Engineer: The target is the bacterial addiction module toxin RelE: MSPRLFKTKRFSMQVGKAWIDDDELREAFTEMLNGQGDNLGGGVWKKRLNANRHRSIVLAKGGHYWIYQFLYAKKDQSNISPRQLADLRKLAKTYGGLTEMEIQRLLDMKEFVEIPHE

The starting nanobody is: QVQLQESGGGLVQAGGSLRLSCAASGHTVDPIGVGWFRQAPGKEREFVGAINGLDDSTSYADSVKDRFTISRDNAKNTVYLEMNNLKPEDTAVYYCAAALYLAEDLNREEVYFYWGQGTQVTVSS

Analyst: None of these binders has been made or assayed, so every structure and binding effect is a prediction.

Engineer: Numbering sequentially, the first step changes the binder's tyrosine 101 to arginine in CDR3. The tyrosine packs against the target's Leu106 and Glu111.

Analyst: It is a large predicted loss, with no reliable pose. Arginine could pair with glutamate, but probably replaces the ring's nonpolar packing poorly.

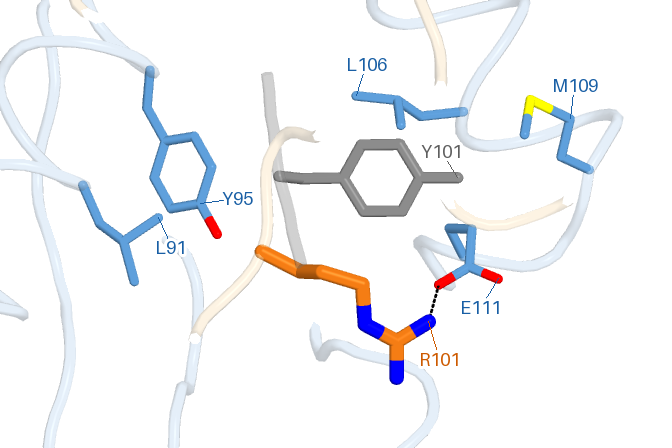
Tyrosine 101 to arginine near target Leu106 and Glu111, with the old side chain gray, the new orange and target residues blue. Here and below, any dashes link polar atoms that lie close in one sampled model; some don't hold up in repeat predictions, and the text doesn't count them.

Engineer: What about isoleucine 32 to aspartate in CDR1, with phenylalanine 113 to glutamine in CDR3? Ile32 touches target Leu91 and Thr94; Phe113 touches target Glu102, Arg105 and Leu106.

Analyst: The pair is far inferior by the score, and its placement is uncertain. Both substitutions put polar groups against leucines, so either could be responsible.

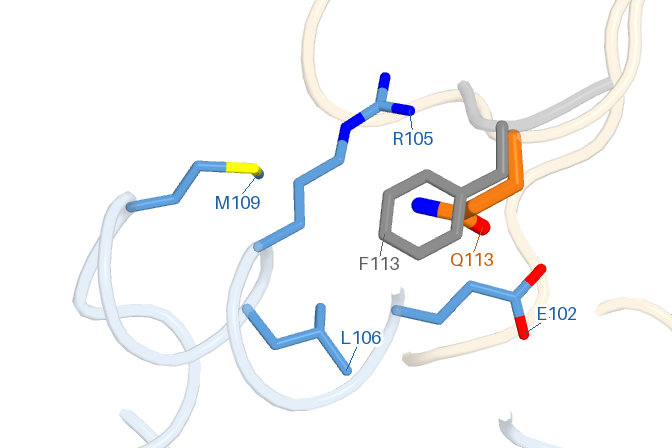
Phenylalanine 113 to glutamine, overlaid on the baseline pose beside target Glu102, Arg105 and Leu106.

Engineer: And glutamate 104 to aspartate? This CDR3 residue forms a salt bridge with target Arg10.

Analyst: A predicted gain makes this the baseline. The shorter acid only grazes Arg10, while binder Phe113 picks up target Met109. That packing may help, but the contacts don't fully explain the result.

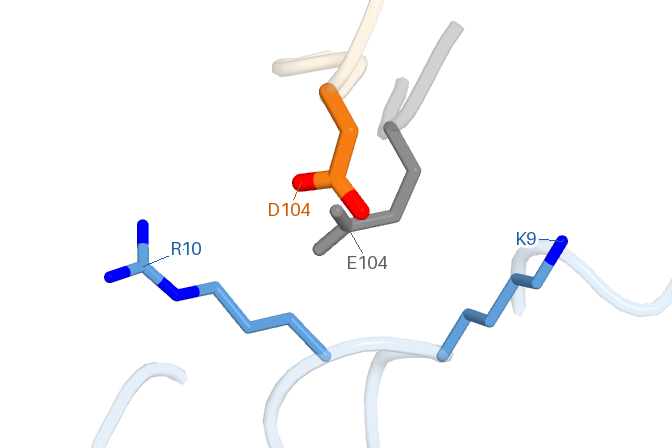
Glutamate 104 to aspartate near target Lys9 and Arg10.

Engineer: Next come leucine 54 to tyrosine in CDR2 and leucine 100 to asparagine in CDR3. Leu54 rests on target Asp87, and Leu100 on target Leu98 and Glu102.

Analyst: That is inferior by the score. Tyr54 keeps Asp87, but Asn100 keeps only Leu98. Binder Asp30 loses its backbone hydrogen bond to target Thr94, and Phe113 leaves Met109, suggesting a looser fit overall.

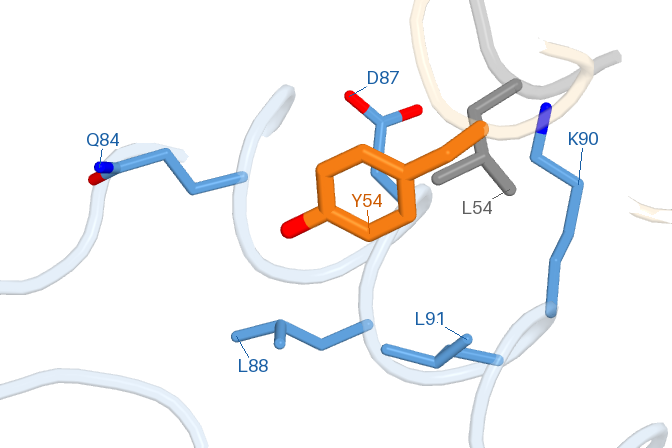
Leucine 54 to tyrosine near target Asp87, Lys90 and Leu91.

Engineer: Suppose we change leucine 54 to phenylalanine and tyrosine 101 to glycine, at those same contacts with target Asp87, Leu106 and Glu111?

Analyst: The predicted loss is large, and no dependable pose emerges. Glycine removes all side-chain packing at 101, a plausible cause, though the phenylalanine may contribute.

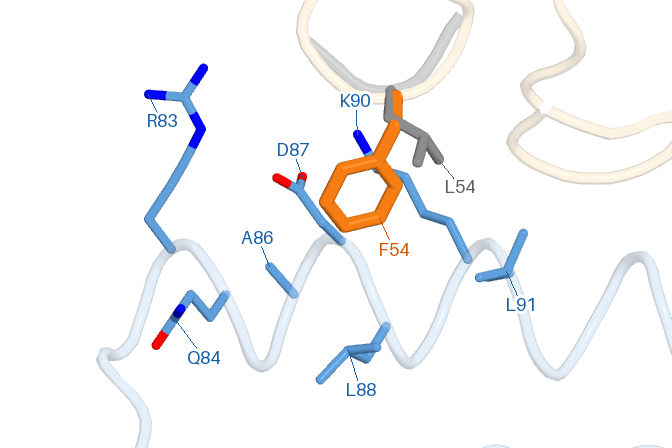
Leucine 54 to phenylalanine, overlaid on the baseline pose near target Asp87 and Leu91.

Engineer: Now take tyrosine 101 to arginine with phenylalanine 113 to tyrosine. Both rings touch target Leu106, and Phe113 also meets target Glu102, Arg105 and Met109.

Analyst: It is far inferior by the score, with no trustworthy placement. Arg101 alone already does that, so we learn little about the added hydroxyl at 113.

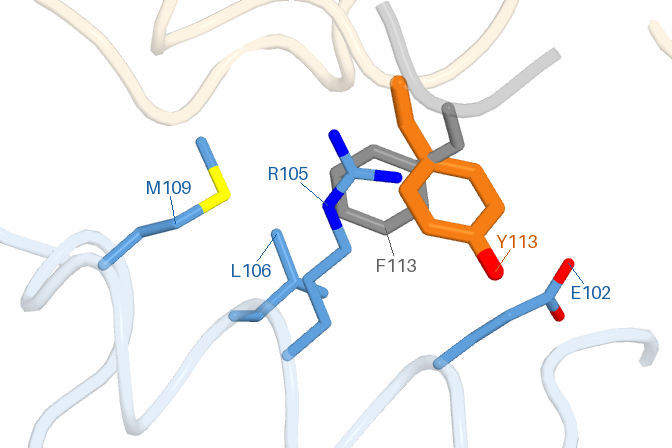
Phenylalanine 113 to tyrosine beside target Glu102, Arg105, Leu106 and Met109.

Engineer: How about tyrosine 112 to methionine in CDR3? It has a backbone hydrogen bond with target Arg105.

Analyst: This brings a predicted loss. Met112 hardly reaches Arg105, and binder Phe113 loses target Met109. The tyrosine may hold the loop in shape for both contacts.

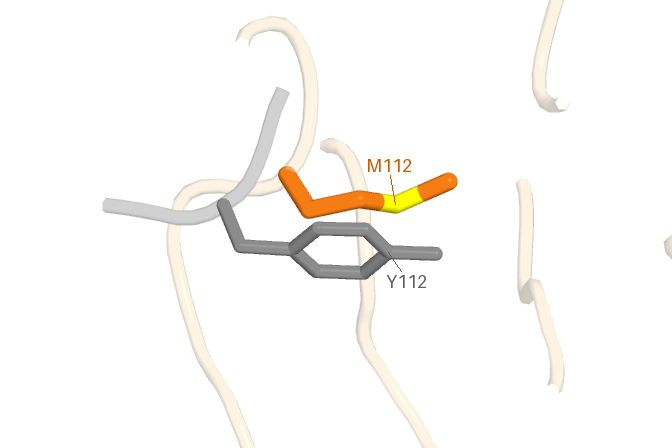
Tyrosine 112 to methionine, with no target residue close enough to draw.

Engineer: What of threonine 28 to methionine in CDR1, plus tyrosine 101 to leucine? Thr28 just brushes target Gly97, while Tyr101 lies against target Leu106 and Glu111.

Analyst: The variant is inferior by the score. Met28 makes no stable contact. Leu101 keeps both partners and adds target Met109, and binder Leu102 packs against target Leu91. Hydrophobic bulk at 101 seems to preserve the pose, but the extra contacts leave the decline unexplained.

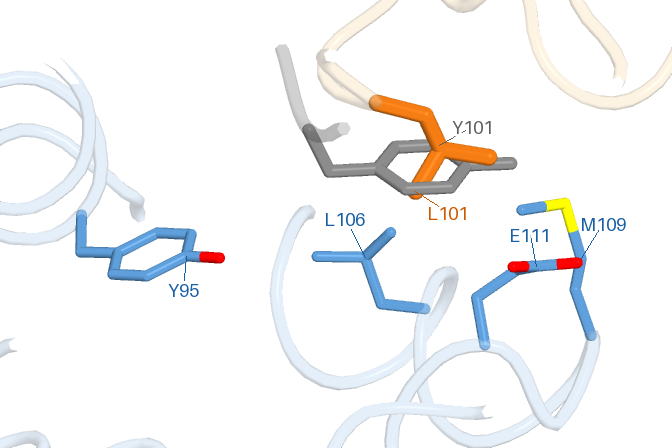
Tyrosine 101 to leucine among target Tyr95, Leu106, Met109 and Glu111.

Engineer: Then leucine 54 to lysine, with tyrosine 114 to asparagine in CDR3? Leu54 touches target Asp87; Tyr114 packs against and hydrogen-bonds to target Glu102.

Analyst: A large predicted loss follows, without a credible pose. Asparagine may be too short to reach Glu102, and lysine could be repelled by target Lys90. Their effects can't be separated.

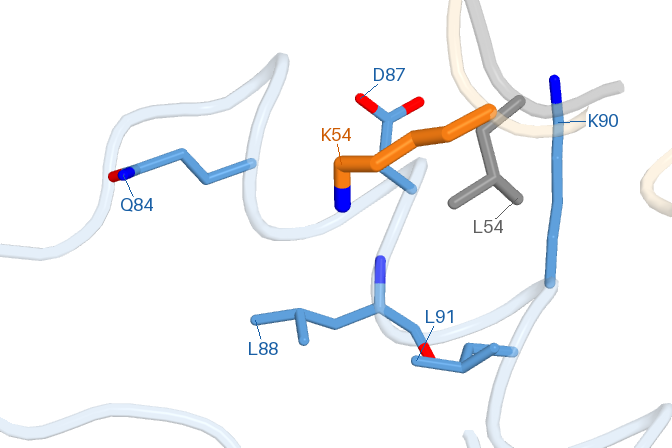
Leucine 54 to lysine, overlaid on the baseline pose near target Asp87 and Lys90.

Engineer: Consider leucine 100 to valine and leucine 102 to aspartate. Leu100 contacts target Leu98 and Glu102, while Leu102 skims target Leu91 and Tyr95.

Analyst: Together they are superior by the score and become the baseline. Val100 retains Leu98. Asp102 packs against Leu91 and forms a salt bridge with target Arg10, and binder Gly53 gains a backbone hydrogen bond to target Lys90. An acid plausibly suits the nearby arginine, though neither substitution is isolated.

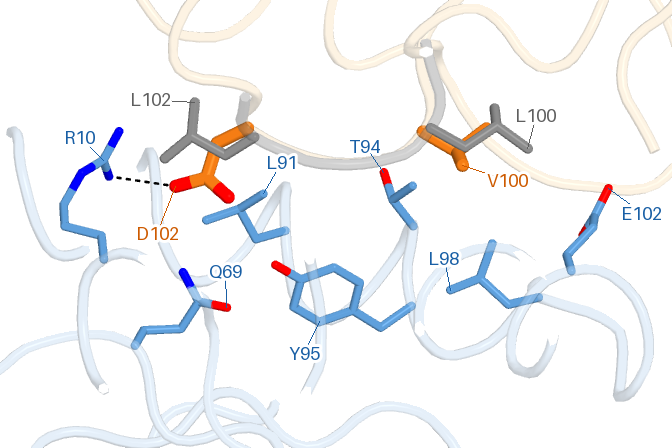
Leucine 100 to valine and leucine 102 to aspartate near target Arg10, Leu91 and Leu98.

Engineer: What about valine 34 to isoleucine in CDR1 and glycine 53 to leucine in CDR2? Val34 has no lasting target contact, and Gly53 has that bond to Lys90.

Analyst: They give a predicted gain and are carried forward. Ile34 still makes no steady contact, Leu53 only grazes Lys90, and binder Ile32 loses its packing there. However, binder Val29 now meets target Gly97, and binder Asp30 forms a salt bridge with target Lys93. CDR1 may be settling into a better position.

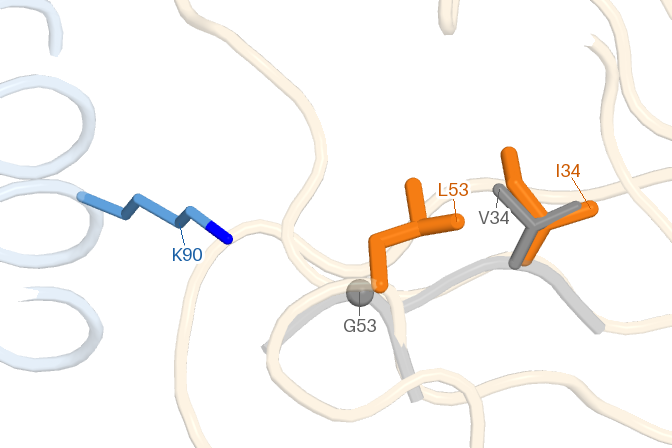
Glycine 53 to leucine and valine 34 to isoleucine, with target Lys90.

Engineer: Next are leucine 54 to arginine and, in CDR3, glutamate 110 to glutamine. Leu54 now touches target Asp87, Lys90 and Leu91. Glu110 touches target Met109 and has a backbone hydrogen bond with target Arg105.

Analyst: By the score, this is inferior. All those contacts persist, and Arg54 adds a backbone hydrogen bond to Lys90, so contacts don't explain it. Making the binder more positive near Lys90 and Arg105 may be unfavorable.

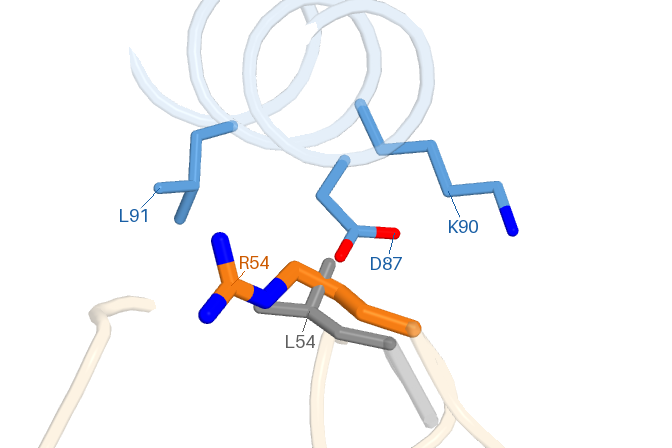
Leucine 54 to arginine beside target Asp87, Lys90 and Leu91.

Engineer: And aspartate 102 to glutamate? The aspartate pairs with target Arg10 and touches target Leu91.

Analyst: The score is essentially unchanged, so Asp102 stays. Glutamate keeps the Leu91 contact but loses the salt bridge, suggesting that this particular pairing is dispensable.

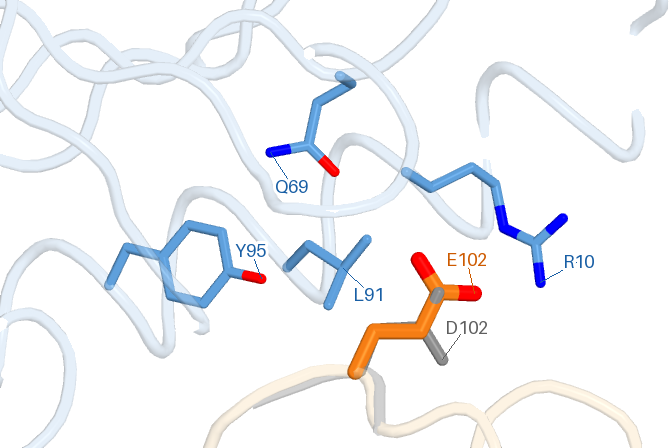
Aspartate 102 to glutamate near target Arg10, Leu91 and Tyr95.

Engineer: How do valine 100 to threonine and phenylalanine 113 to leucine fare? Val100 sits on target Leu98, and Phe113 spans target Glu102, Arg105, Leu106 and Met109.

Analyst: They bring a large predicted loss and an unresolved pose. Threonine adds polarity beside a leucine, while Leu113 lacks the ring's broad face. Either could weaken the packing.

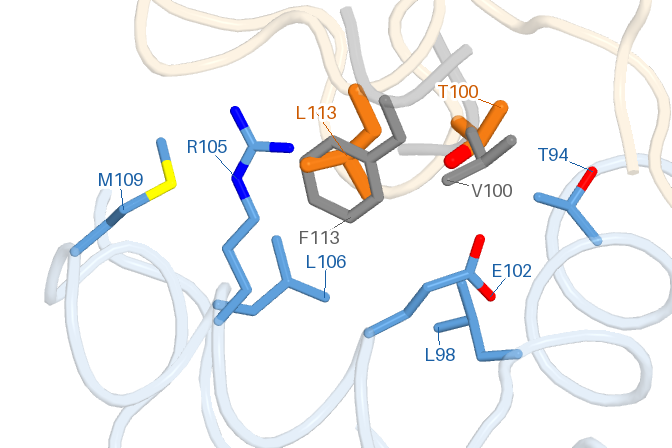
Phenylalanine 113 to leucine and valine 100 to threonine near target Leu98, Arg105 and Leu106.

Engineer: What about glycine 33 to histidine in CDR1 and aspartate 56 to glycine in CDR2? Neither consistently touches the target.

Analyst: The pair is superior by the score and becomes the baseline. Neither new residue makes steady contact, but target Tyr95 gains packing from binder Tyr101 and a backbone hydrogen bond with binder Asp102. The effect is probably indirect, through loop shape.

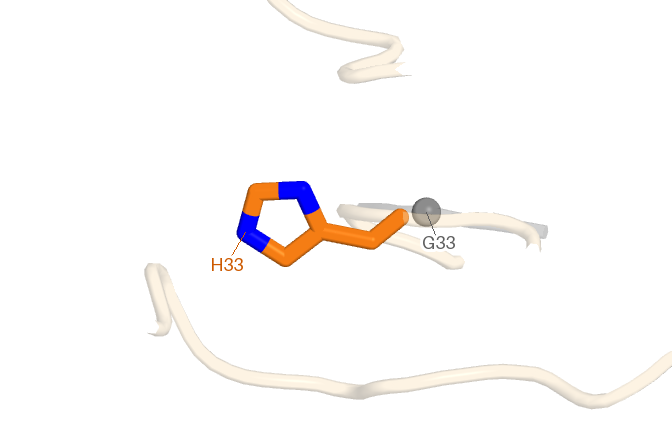
Glycine 33 to histidine, with no target residue near enough to show.

Engineer: Take aspartate 30 to glutamine with tyrosine 114 to leucine. Asp30 has its salt bridge to target Lys93 and backbone bond to target Thr94; Tyr114 hydrogen-bonds to target Glu102.

Analyst: Here the predicted loss is large. Gln30 keeps the backbone bond but loses the salt bridge, and Leu114 makes no stable contact. Binder Gln1 also leaves target Thr99, and Tyr101 leaves Tyr95. Removing both the charge and the hydroxyl probably loosens two anchors.

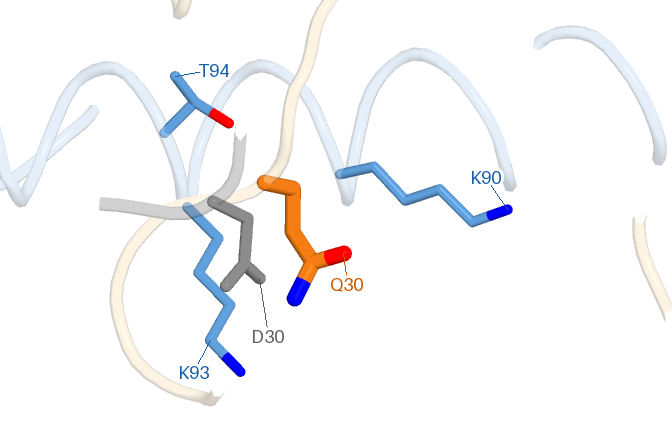
Aspartate 30 to glutamine near target Lys90, Lys93 and Thr94.

Engineer: Which design is best overall?

Analyst: The one carrying His33, Ile34, Leu53, Gly56, Val100, Asp102 and Asp104. It is far superior to the start by the score, with a confidently predicted interface: QVQLQESGGGLVQAGGSLRLSCAASGHTVDPIHIGWFRQAPGKEREFVGAINLLDGSTSYADSVKDRFTISRDNAKNTVYLEMNNLKPEDTAVYYCAAAVYDADDLNREEVYFYWGQGTQVTVSS

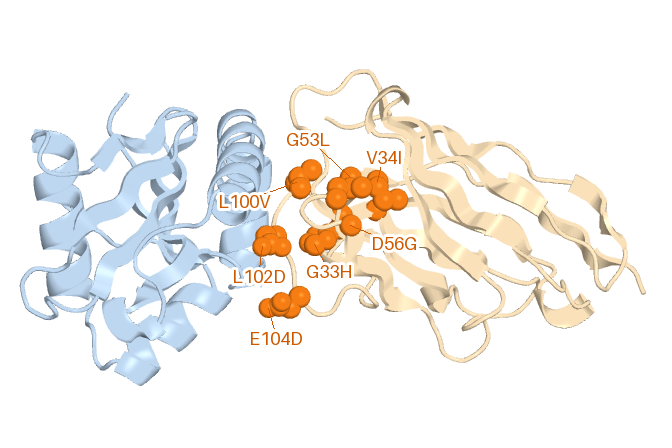
The final complex, with the target pale blue, the binder pale orange and the substituted side chains as orange spheres.

Engineer: So what does this target want from a binder?

Analyst: The predictions favor nonpolar packing along its helices: binder Val29, Ile32, Leu54 and Val100 across target Leu91, Thr94 and Leu98, and aromatic Tyr101 and Phe113 around target Leu106. They favor acids near its basic residues, with binder Asp30 at Lys93 and both Asp102 and Asp104 pairing with Arg10 in the final model, though glutamate also serves at 102. Binder Glu110 and Tyr112 supply backbone bonds to target Arg105, and Tyr114 hydrogen-bonds to target Glu102.

The clearest substitutions to avoid are arginine at binder position 101 and methionine at 112. Replacing Leu54, Phe113 or Tyr114, or making 32 or 100 polar, also looks unfavorable, though that evidence comes only from paired substitutions.